# Side-chain changes in a nanobody against UPF0102 protein GXZ70_06230

Our target is UPF0102 protein GXZ70_06230: MSIGSYGEDLAERFLINKGYKILERNFRCRLGEIDIIAMDGTVLVFIEVKTRRNQKFGLPCEAITSEKFRHLKKAATYYAMVSSMETYDMRIDVIEILIKGGKHYLHHLENAQR

Our starting nanobody, numbered sequentially rather than by an antibody scheme, is: QVQLVESGGGVVQAGGSLRLSCAASGSGVTINNMAWYRQAPGNVRRLVAAINLRNGKTNYEDSVRGRFTISRDNAENTVSLQMNSLKPEDTAIYYCNVLYIDRRAGRFDRSWGQGTQVTVSS

The two are predicted to dock like this:
């Protein structure tokens, strides 16, 4: 299991424990990829998972880059269209996971766009 | 809670047709979306066709567009998937999926059918 797949598994469990309902894992289309798609109550949430093994500068979870956000938004729009969910409220989140010393530390940034 | 009853799978030769059916029922819920997913051996479950029961809009994954039709039956909360011009690559377990709101909780939830095998031989 890659560190990325392990991180996505951790993120999924975290989201389930938080009450989210998982709709998709690793959704792919020509426009991009989405790591996790879920419902948070009535909101359709598209989640980018970032997994790291070391801590640089003691940084908290950061927002995604403008380019990554644009690709994620295109893939999310496509998903909403093909699933007939265009009328739902939508949000893009980031989950950052730091794996250190056999433990993991998770930061969930809701609504991670600028 | 929502119960799903699926039917219509089987074995067919390439170029043939099958019709799948899915009926959803539950007390205290509103069924918002119904969809068909499929899972081929060694692959993840992927969306095939979807319908929004609130506005009737349908959509399809590119590889089935023009060959498959999702439609709402006269029976309440029942949808069908008409699969025409079937190809060996359509072989998979097909799962019905519903997205519903529990009116007491005010939150969306989903349920899956048990799946039905579709096998297309060449």
């Amino acid at each position: 299991m890659s560190i990325g797949s392990y991180g996505e598994d951790l993120a999924e469990r975290f989201l389930i424990n938080k009450g989210y309902k998982i709709l998709e894992r690793n959704f792919r289309c020509r426009l991009g990829e989405i790591d996790i798609i879920a419902m948070d109550g009535t909101v359709l949430v598209f989640i980018e998972v970032k997994t790291r093994r070391n801590q640089k500068f003691g940084l908290p979870c950061e927002a995604i880059t403008s380019e990554k956000f644009r690709h994620l938004k295109k893939a999310a729009t496509y998903y909403a269209m093909v699933s007939s969910m265009e009328t739902y409220d939508m949000r893009i989140d980031v989950i950052e996971i730091l794996i250190k010393g056999g433990k993991h530390y998770l930061h969930h940034l809701e609504n991670a766009q600028r | 809670q929502v119960q799903l009853v699926e039917s219509g799978g089987g074995v067919v030769q390439a170029g043939g047709s099958l019709r799948l059916s899915c009926a959803a029922s539950g007390s205290g819920v509103t069924i918002n979306n119904m969809a068909w997913y499929r899972q081929a051996p060694g692959n993840v479950r992927r969306l095939v066709a979807a319908i929004n029961l609130r506005n009737g809009k349908t959509n399809y994954e590119d590889s089935v567009r023009g060959r498959f039709t999702i439609s709402r039956d006269n029976a309440e909360n029942t949808v069908s998937l008409q699969m025409n011009s079937l190809k060996p690559e359509d072989t998979a377990i097909y799962y019905c999926n519903v997205l519903y709101i529990d009116r007491r909780a005010g939150r969306f939830d989903r349920s899956w059918g048990q799946g039905t095998q579709v096998t297309v031989s060449s």

Every structure and every verdict on binding here comes from computation, not from experiment.

## 1. Asn33Ser and Asn52Phe

We begin with Asn33Ser in CDR1 and Asn52Phe in CDR2. Both asparagines hydrogen-bond to the backbone of target Ser84, and Asn33 also bonds to target Tyr88.

The predicted loss is large, with no reliable pose. Disrupting those bonds may be responsible, but we cannot separate the two changes.

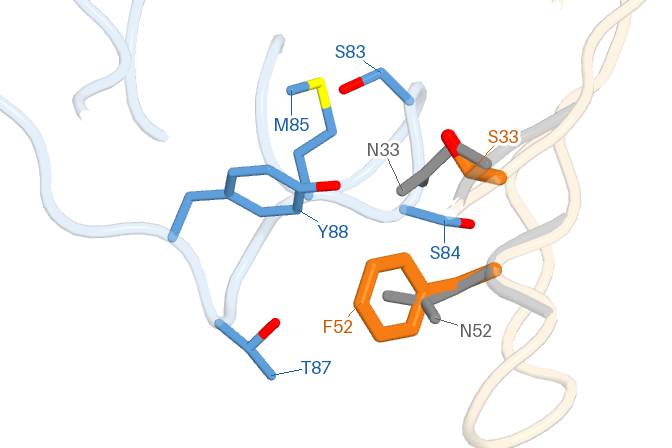
Asn33Ser and Asn52Phe on the earlier pose near Ser84 and Tyr88, with old side chains gray, new ones orange and target residues blue. Only one of the repeated predictions is pictured each time, with dashes for its possible hydrogen bonds; some don't hold up in repeat predictions, and the text doesn't count them.

## 2. Asn32Gln

Asn32Gln lengthens a CDR1 side chain that only grazes target Tyr88.

This variant ranks far worse and cannot be placed with confidence. So faint a contact does not explain the result.

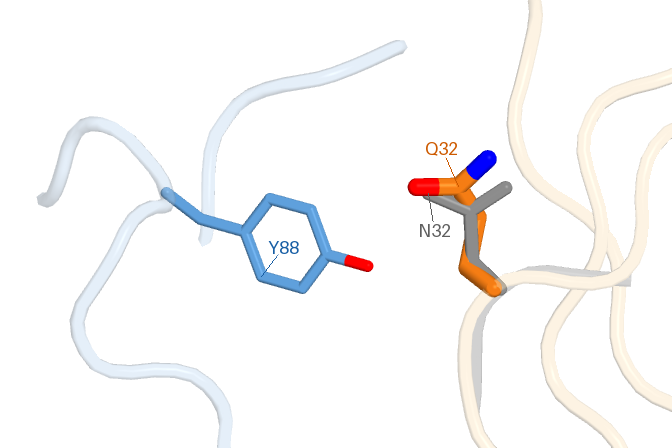
Asn32Gln beside target Tyr88.

## 3. Arg110Phe

Now to CDR3. Arg110Phe replaces an arginine that rests on target Leu23 and hydrogen-bonds to the backbone of target Ile22 and Leu23.

The modelled interaction gets much weaker, and the pose becomes uncertain. A phenyl ring cannot donate hydrogen bonds to that strand, which probably matters.

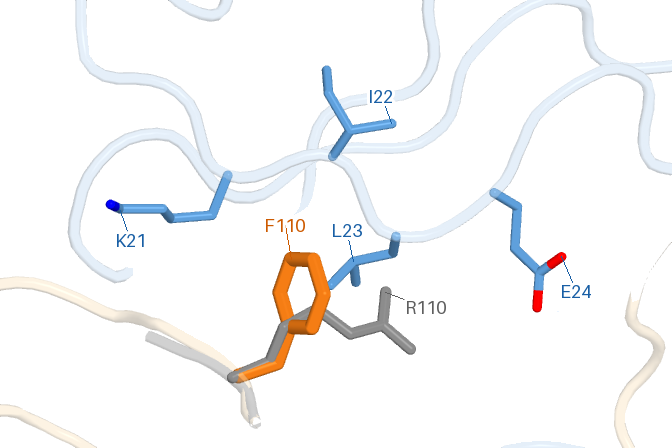
Arg110Phe on the earlier pose, with target Ile22, Leu23 and Glu24.

## 4. Asn52Ala and Arg107Ala

Next we pair Asn52Ala with Arg107Ala. Asn52 bonds to the backbone of target Ser84, while Arg107, in CDR3, bonds to the backbone of target Gly19 and touches target Gly41.

Predicted binding is essentially unchanged, so the starting design remains the current lead. Ala52 has no consistent partner, and Ala107 meets target Lys73 and Lys74. This is a different pose, so the tie says little about whether the original contacts are dispensable.

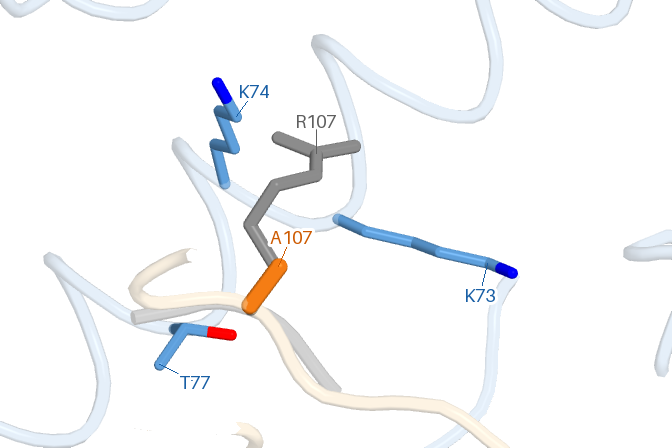
Arg107Ala near target Lys73 and Lys74, with the old binder superimposed on the new pose.

## 5. Asn33Thr and Ile51Leu

Asn33Thr alters the partner of target Ser84 and Tyr88, and Ile51Leu reshapes a CDR2 residue that just brushes that serine.

The pair is predicted to bind far worse, with no dependable placement. Threonine may not reproduce asparagine's bonds, although Leu51 could contribute too.

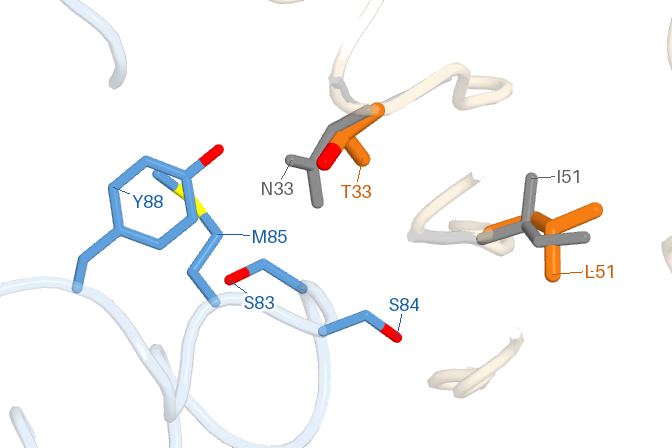
Asn33Thr and Ile51Leu on the earlier pose, near target Ser84 and Tyr88.

## 6. Asn33Leu

What about position 33 alone? Asn33Leu swaps the amide that bonds to target Ser84 and Tyr88 for a hydrocarbon of similar size.

We get a large predicted loss and no trustworthy structure. That suggests this position needs hydrogen bonding as well as shape.

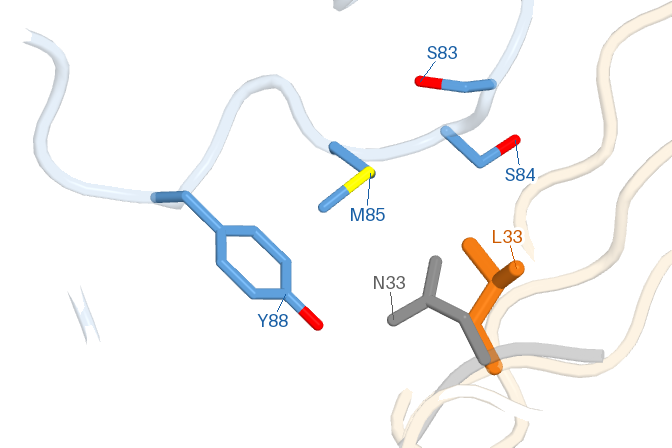
Asn33Leu on the earlier pose, near target Ser84 and Tyr88.

## 7. Asn59His

Asn59His brings a ring into CDR2. The asparagine lies against target Met81 and Val82, hydrogen-bonding to the former's backbone and to target Ser84.

The modelled interaction gets stronger, and this becomes the current lead. His59 keeps the packing but neither hydrogen bond, and the pose shifts. Binder Asn33 trades its old bonds for new ones to target Ser84 and the Val82 backbone. It also meets target Ser83, which binder Leu47 leaves. Perhaps the flat ring suits this nonpolar helix surface and reseats CDR1 favorably.

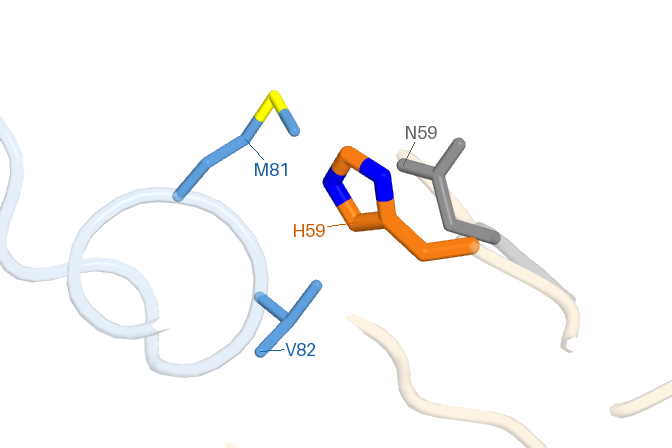
Asn59His at target Met81 and Val82, with the old binder superimposed on the new pose.

## 8. Asn32Leu and Asn33Val

With His59 in place, we try Asn32Leu and Asn33Val. Asn32 hardly reaches target Ser84, whereas Asn33 engages target Val82, Ser83 and Ser84.

The variant ranks far worse, and no convincing complex emerges. Two hydrophobic side chains may be a poor match for this polar end of the helix.

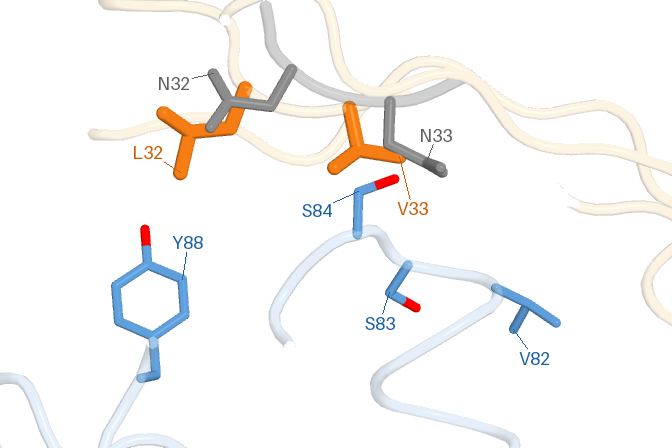
Asn32Leu and Asn33Val near target Val82, Ser83 and Ser84.

## 9. Asn33Val

Now take Asn33Val by itself, replacing the amide that bonds to target Ser84 and the Val82 backbone.

It is predicted to bind worse. Val33 touches only target Ser83, and the pose shifts. Binder Asn32, Asn52 and His59 find new hydrogen bonds, but some packing against target Val82 and Met81 goes. The new bonds apparently cannot make up the difference. Since the previous pair fares worse still, Leu32 seems to add its own penalty.

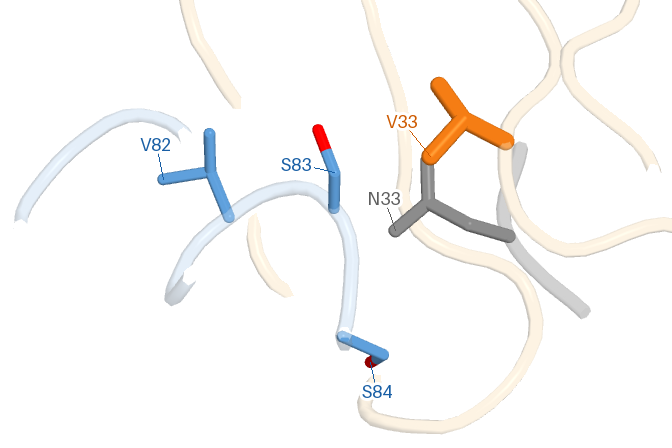
Asn33Val beside target Val82, Ser83 and Ser84.

## 10. Ile101Val and Arg110Gln

Back in CDR3, we combine Ile101Val and Arg110Gln. Ile101 skims target Tyr88. Arg110 now lies on target Leu23, forms a salt bridge with target Glu24 and hydrogen-bonds to target Tyr79.

Together they are predicted to destabilize the complex greatly, leaving its geometry unresolved. The arginine has more contacts to lose, but this pair cannot assign blame.

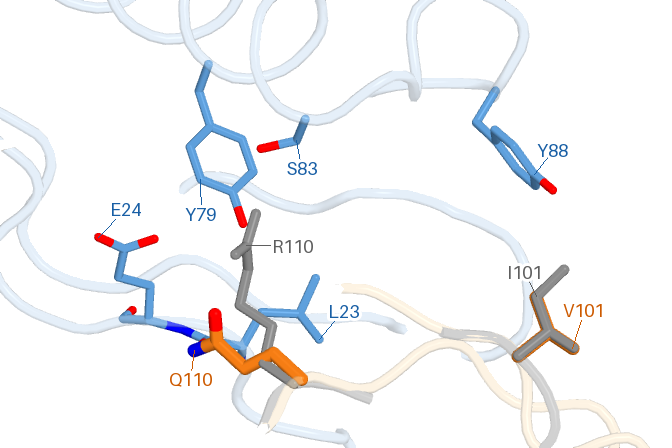
Ile101Val and Arg110Gln on the earlier pose, with target Glu24, Tyr79 and Tyr88.

## 11. Arg110Gln

Arg110Gln alone changes just the partner of target Leu23, Glu24 and Tyr79.

Again the predicted loss is large and the pose unreliable, so this change suffices. Glutamine can hydrogen-bond, but probably lacks the necessary reach and charge.

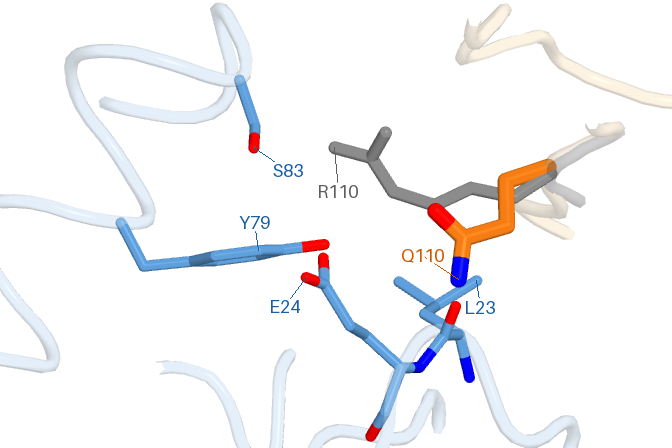
Arg110Gln on the earlier pose, with target Leu23, Glu24 and Tyr79.

## 12. Arg54Glu

Arg54Glu reverses a charge in CDR2, where the arginine makes only glancing contact with target Ser84.

The modelled interaction gets weaker. Glu54 finds no lasting partner, and the contacts offer no clear explanation.

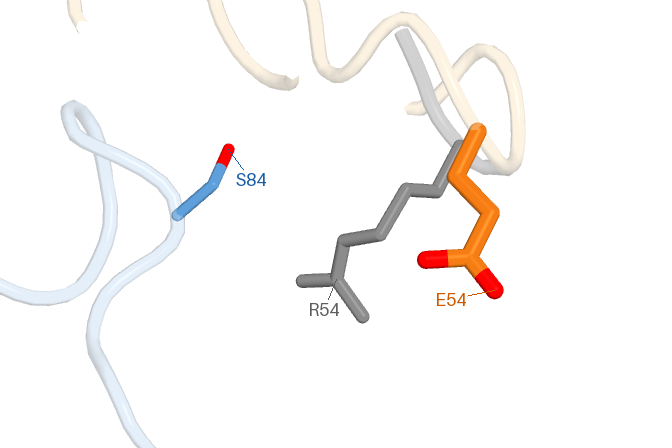
Arg54Glu near target Ser84.

## 13. Phe108Met

Phe108Met replaces a CDR3 ring that sits against target Met39, Met85 and Tyr88.

This is a predicted gain, and Met108 joins His59 in the current lead. It touches the same residues, so the likely difference is fit: a flexible chain may follow this hydrophobic patch more closely than a rigid ring.

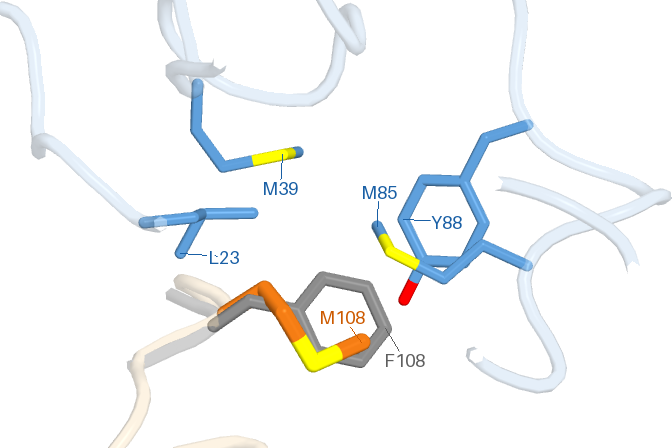
Phe108Met among target Met39, Met85 and Tyr88.

## 14. Asn32Leu and Arg110Gly

Here Asn32Leu comes with Arg110Gly. Asn32 lightly touches target Ser84, and in the current lead Arg110 contacts target Leu23 and bonds to target Tyr79.

The result ranks far worse, without a credible pose. Both positions have already looked sensitive, so either could be responsible.

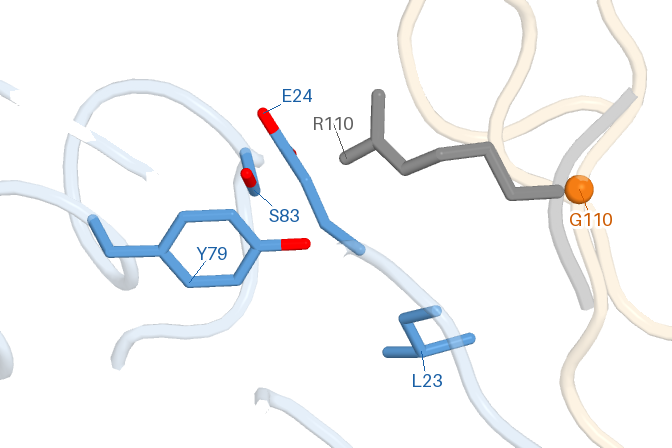
Arg110Gly on the earlier pose, with target Leu23, Glu24 and Tyr79.

## 15. Gly106Leu

Gly106Leu adds a side chain where CDR3 just skirts target Thr42.

Predicted binding falls sharply, and the binder's position is unclear. The contacts do not tell us why, though the loop may need glycine's backbone freedom.

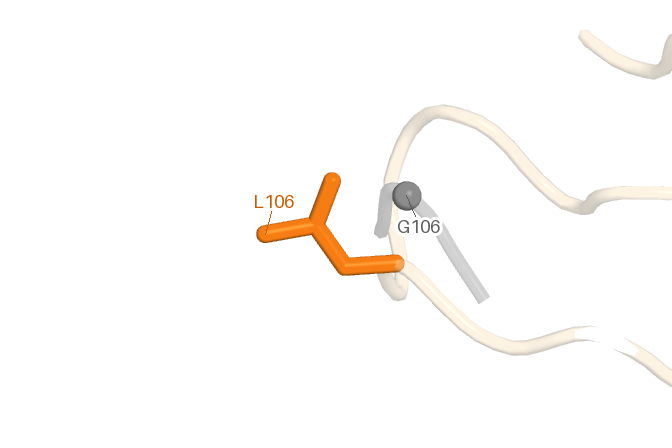
Gly106Leu on the earlier pose, with no target residue near enough to draw.

## 16. Asn52Lys

Asn52Lys puts a long, positive side chain where asparagine now rests against target Ser84.

The modelled interaction gets much weaker, with no secure pose to inspect. Lysine's length or charge may be hard to accommodate beside this target loop.

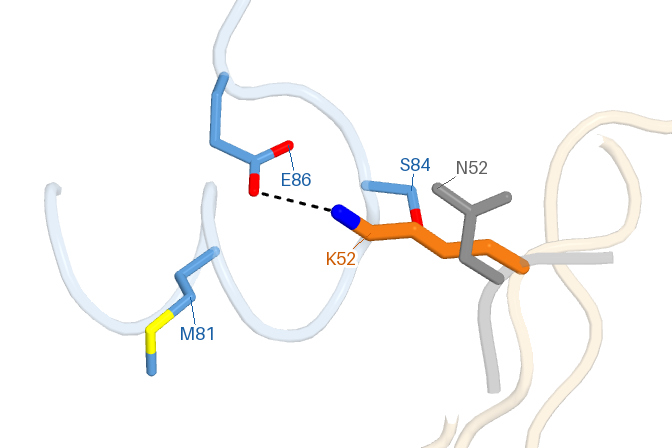
Asn52Lys near target Met81, Ser84 and Glu86.

## 17. Leu99Ile and Arg107Tyr

Leu99Ile and Arg107Tyr both lie in CDR3. Leu99 leans on target Ser83, and Arg107 bonds to the backbone of target Gly19.

We see a large predicted loss, and the arrangement is uncertain. Tyrosine may miss that backbone bond, but its effect is not isolated.

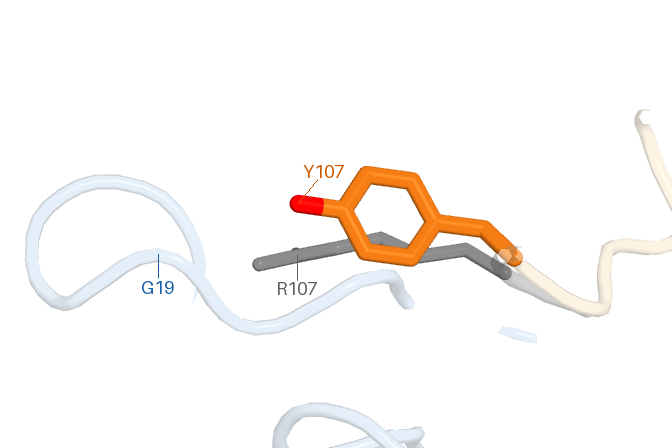
Arg107Tyr on the earlier pose, beside target Gly19.

## 18. Leu99Ile

Leu99Ile alone moves the branch point of the side chain touching target Ser83.

It too is predicted to bind far worse. Ile99 scarcely reaches target Tyr79 and Ser83, and the pose shifts. Despite new contacts elsewhere, binder Asn33 loses its bond to target Ser84, while binder Leu47 and His59 leave target Val82 and Met81, respectively. Branching next to the backbone may unseat the binder.

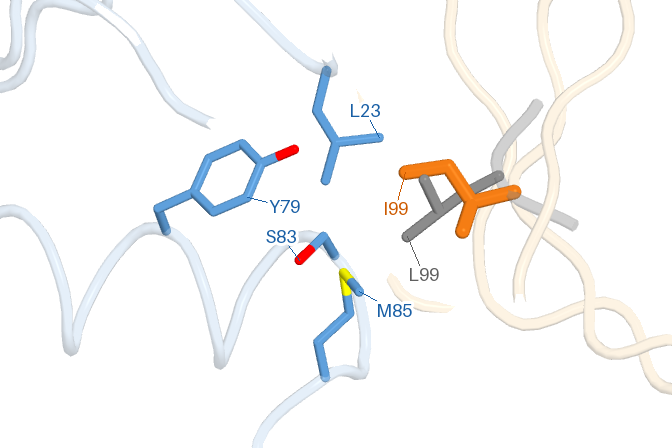
Leu99Ile near target Tyr79, Ser83 and Met85.

## 19. Asn52Asp and Leu99Ala

Asn52Asp adds negative charge to a residue touching target Ser84, and Leu99Ala trims the one against target Ser83.

The pair is predicted to stabilize the complex and becomes the current lead. Asp52 hydrogen-bonds to target Ser84, while Ala99 only brushes target Ser83 and Met85. Binder Arg107, Arg110 and Trp112 gain packing against target Met39, Met85 and Glu24, respectively. The new bond may help, or alanine may let its neighbors settle closer, but neither change is tested alone.

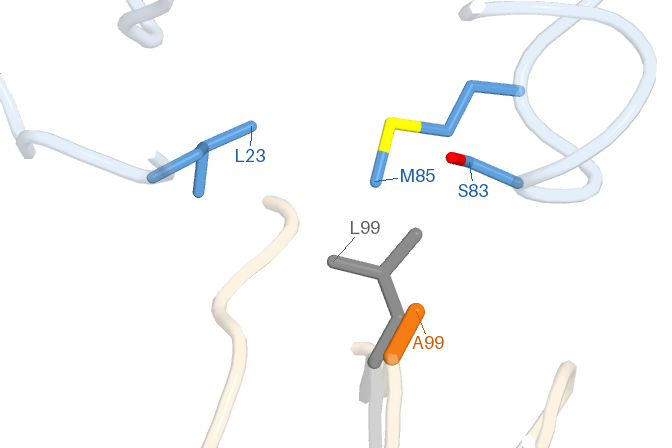
Leu99Ala near target Leu23, Ser83 and Met85.

## What this target wants from a binder

Our best design carries Asn52Asp, Asn59His, Leu99Ala and Phe108Met. It ranks far better than the start, and its predicted interface is moderately confident.

Its sequence is: QVQLVESGGGVVQAGGSLRLSCAASGSGVTINNMAWYRQAPGNVRRLVAAIDLRNGKTHYEDSVRGRFTISRDNAENTVSLQMNSLKPEDTAIYYCNVAYIDRRAGRMDRSWGQGTQVTVSS

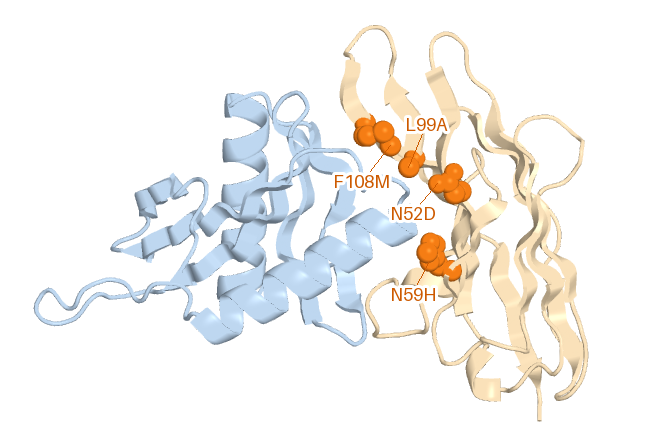
The whole final complex, with the target pale blue, the binder pale orange and the changed side chains as orange spheres.

Along target Met81 to Ser84, the predictions favor a binder with asparagine at 33 for hydrogen bonds, and with His59 and Leu47 covering the helix. They also favor short, polar Asp52 together with small Ala99.

Across the target's strands, they favor flexible, hydrophobic binder Met108 on the patch around target Met39, and long, positive binder Arg110 reaching target Leu23, Glu24 and Tyr79. Binder Arg107 holds the backbone of target Gly19. Binder Tyr37, Asp62 and Asp109 pair with target Glu24, Arg30 and Lys21, respectively, though no variant tests those contacts.

The predictions argue against hydrophobic replacements at binder position 33, uncharged ones at 110, lysine at 52 and isoleucine at 99. They also counsel care with binder Asn32, Arg54 and Gly106, where changes are costly even though these residues hardly meet the target.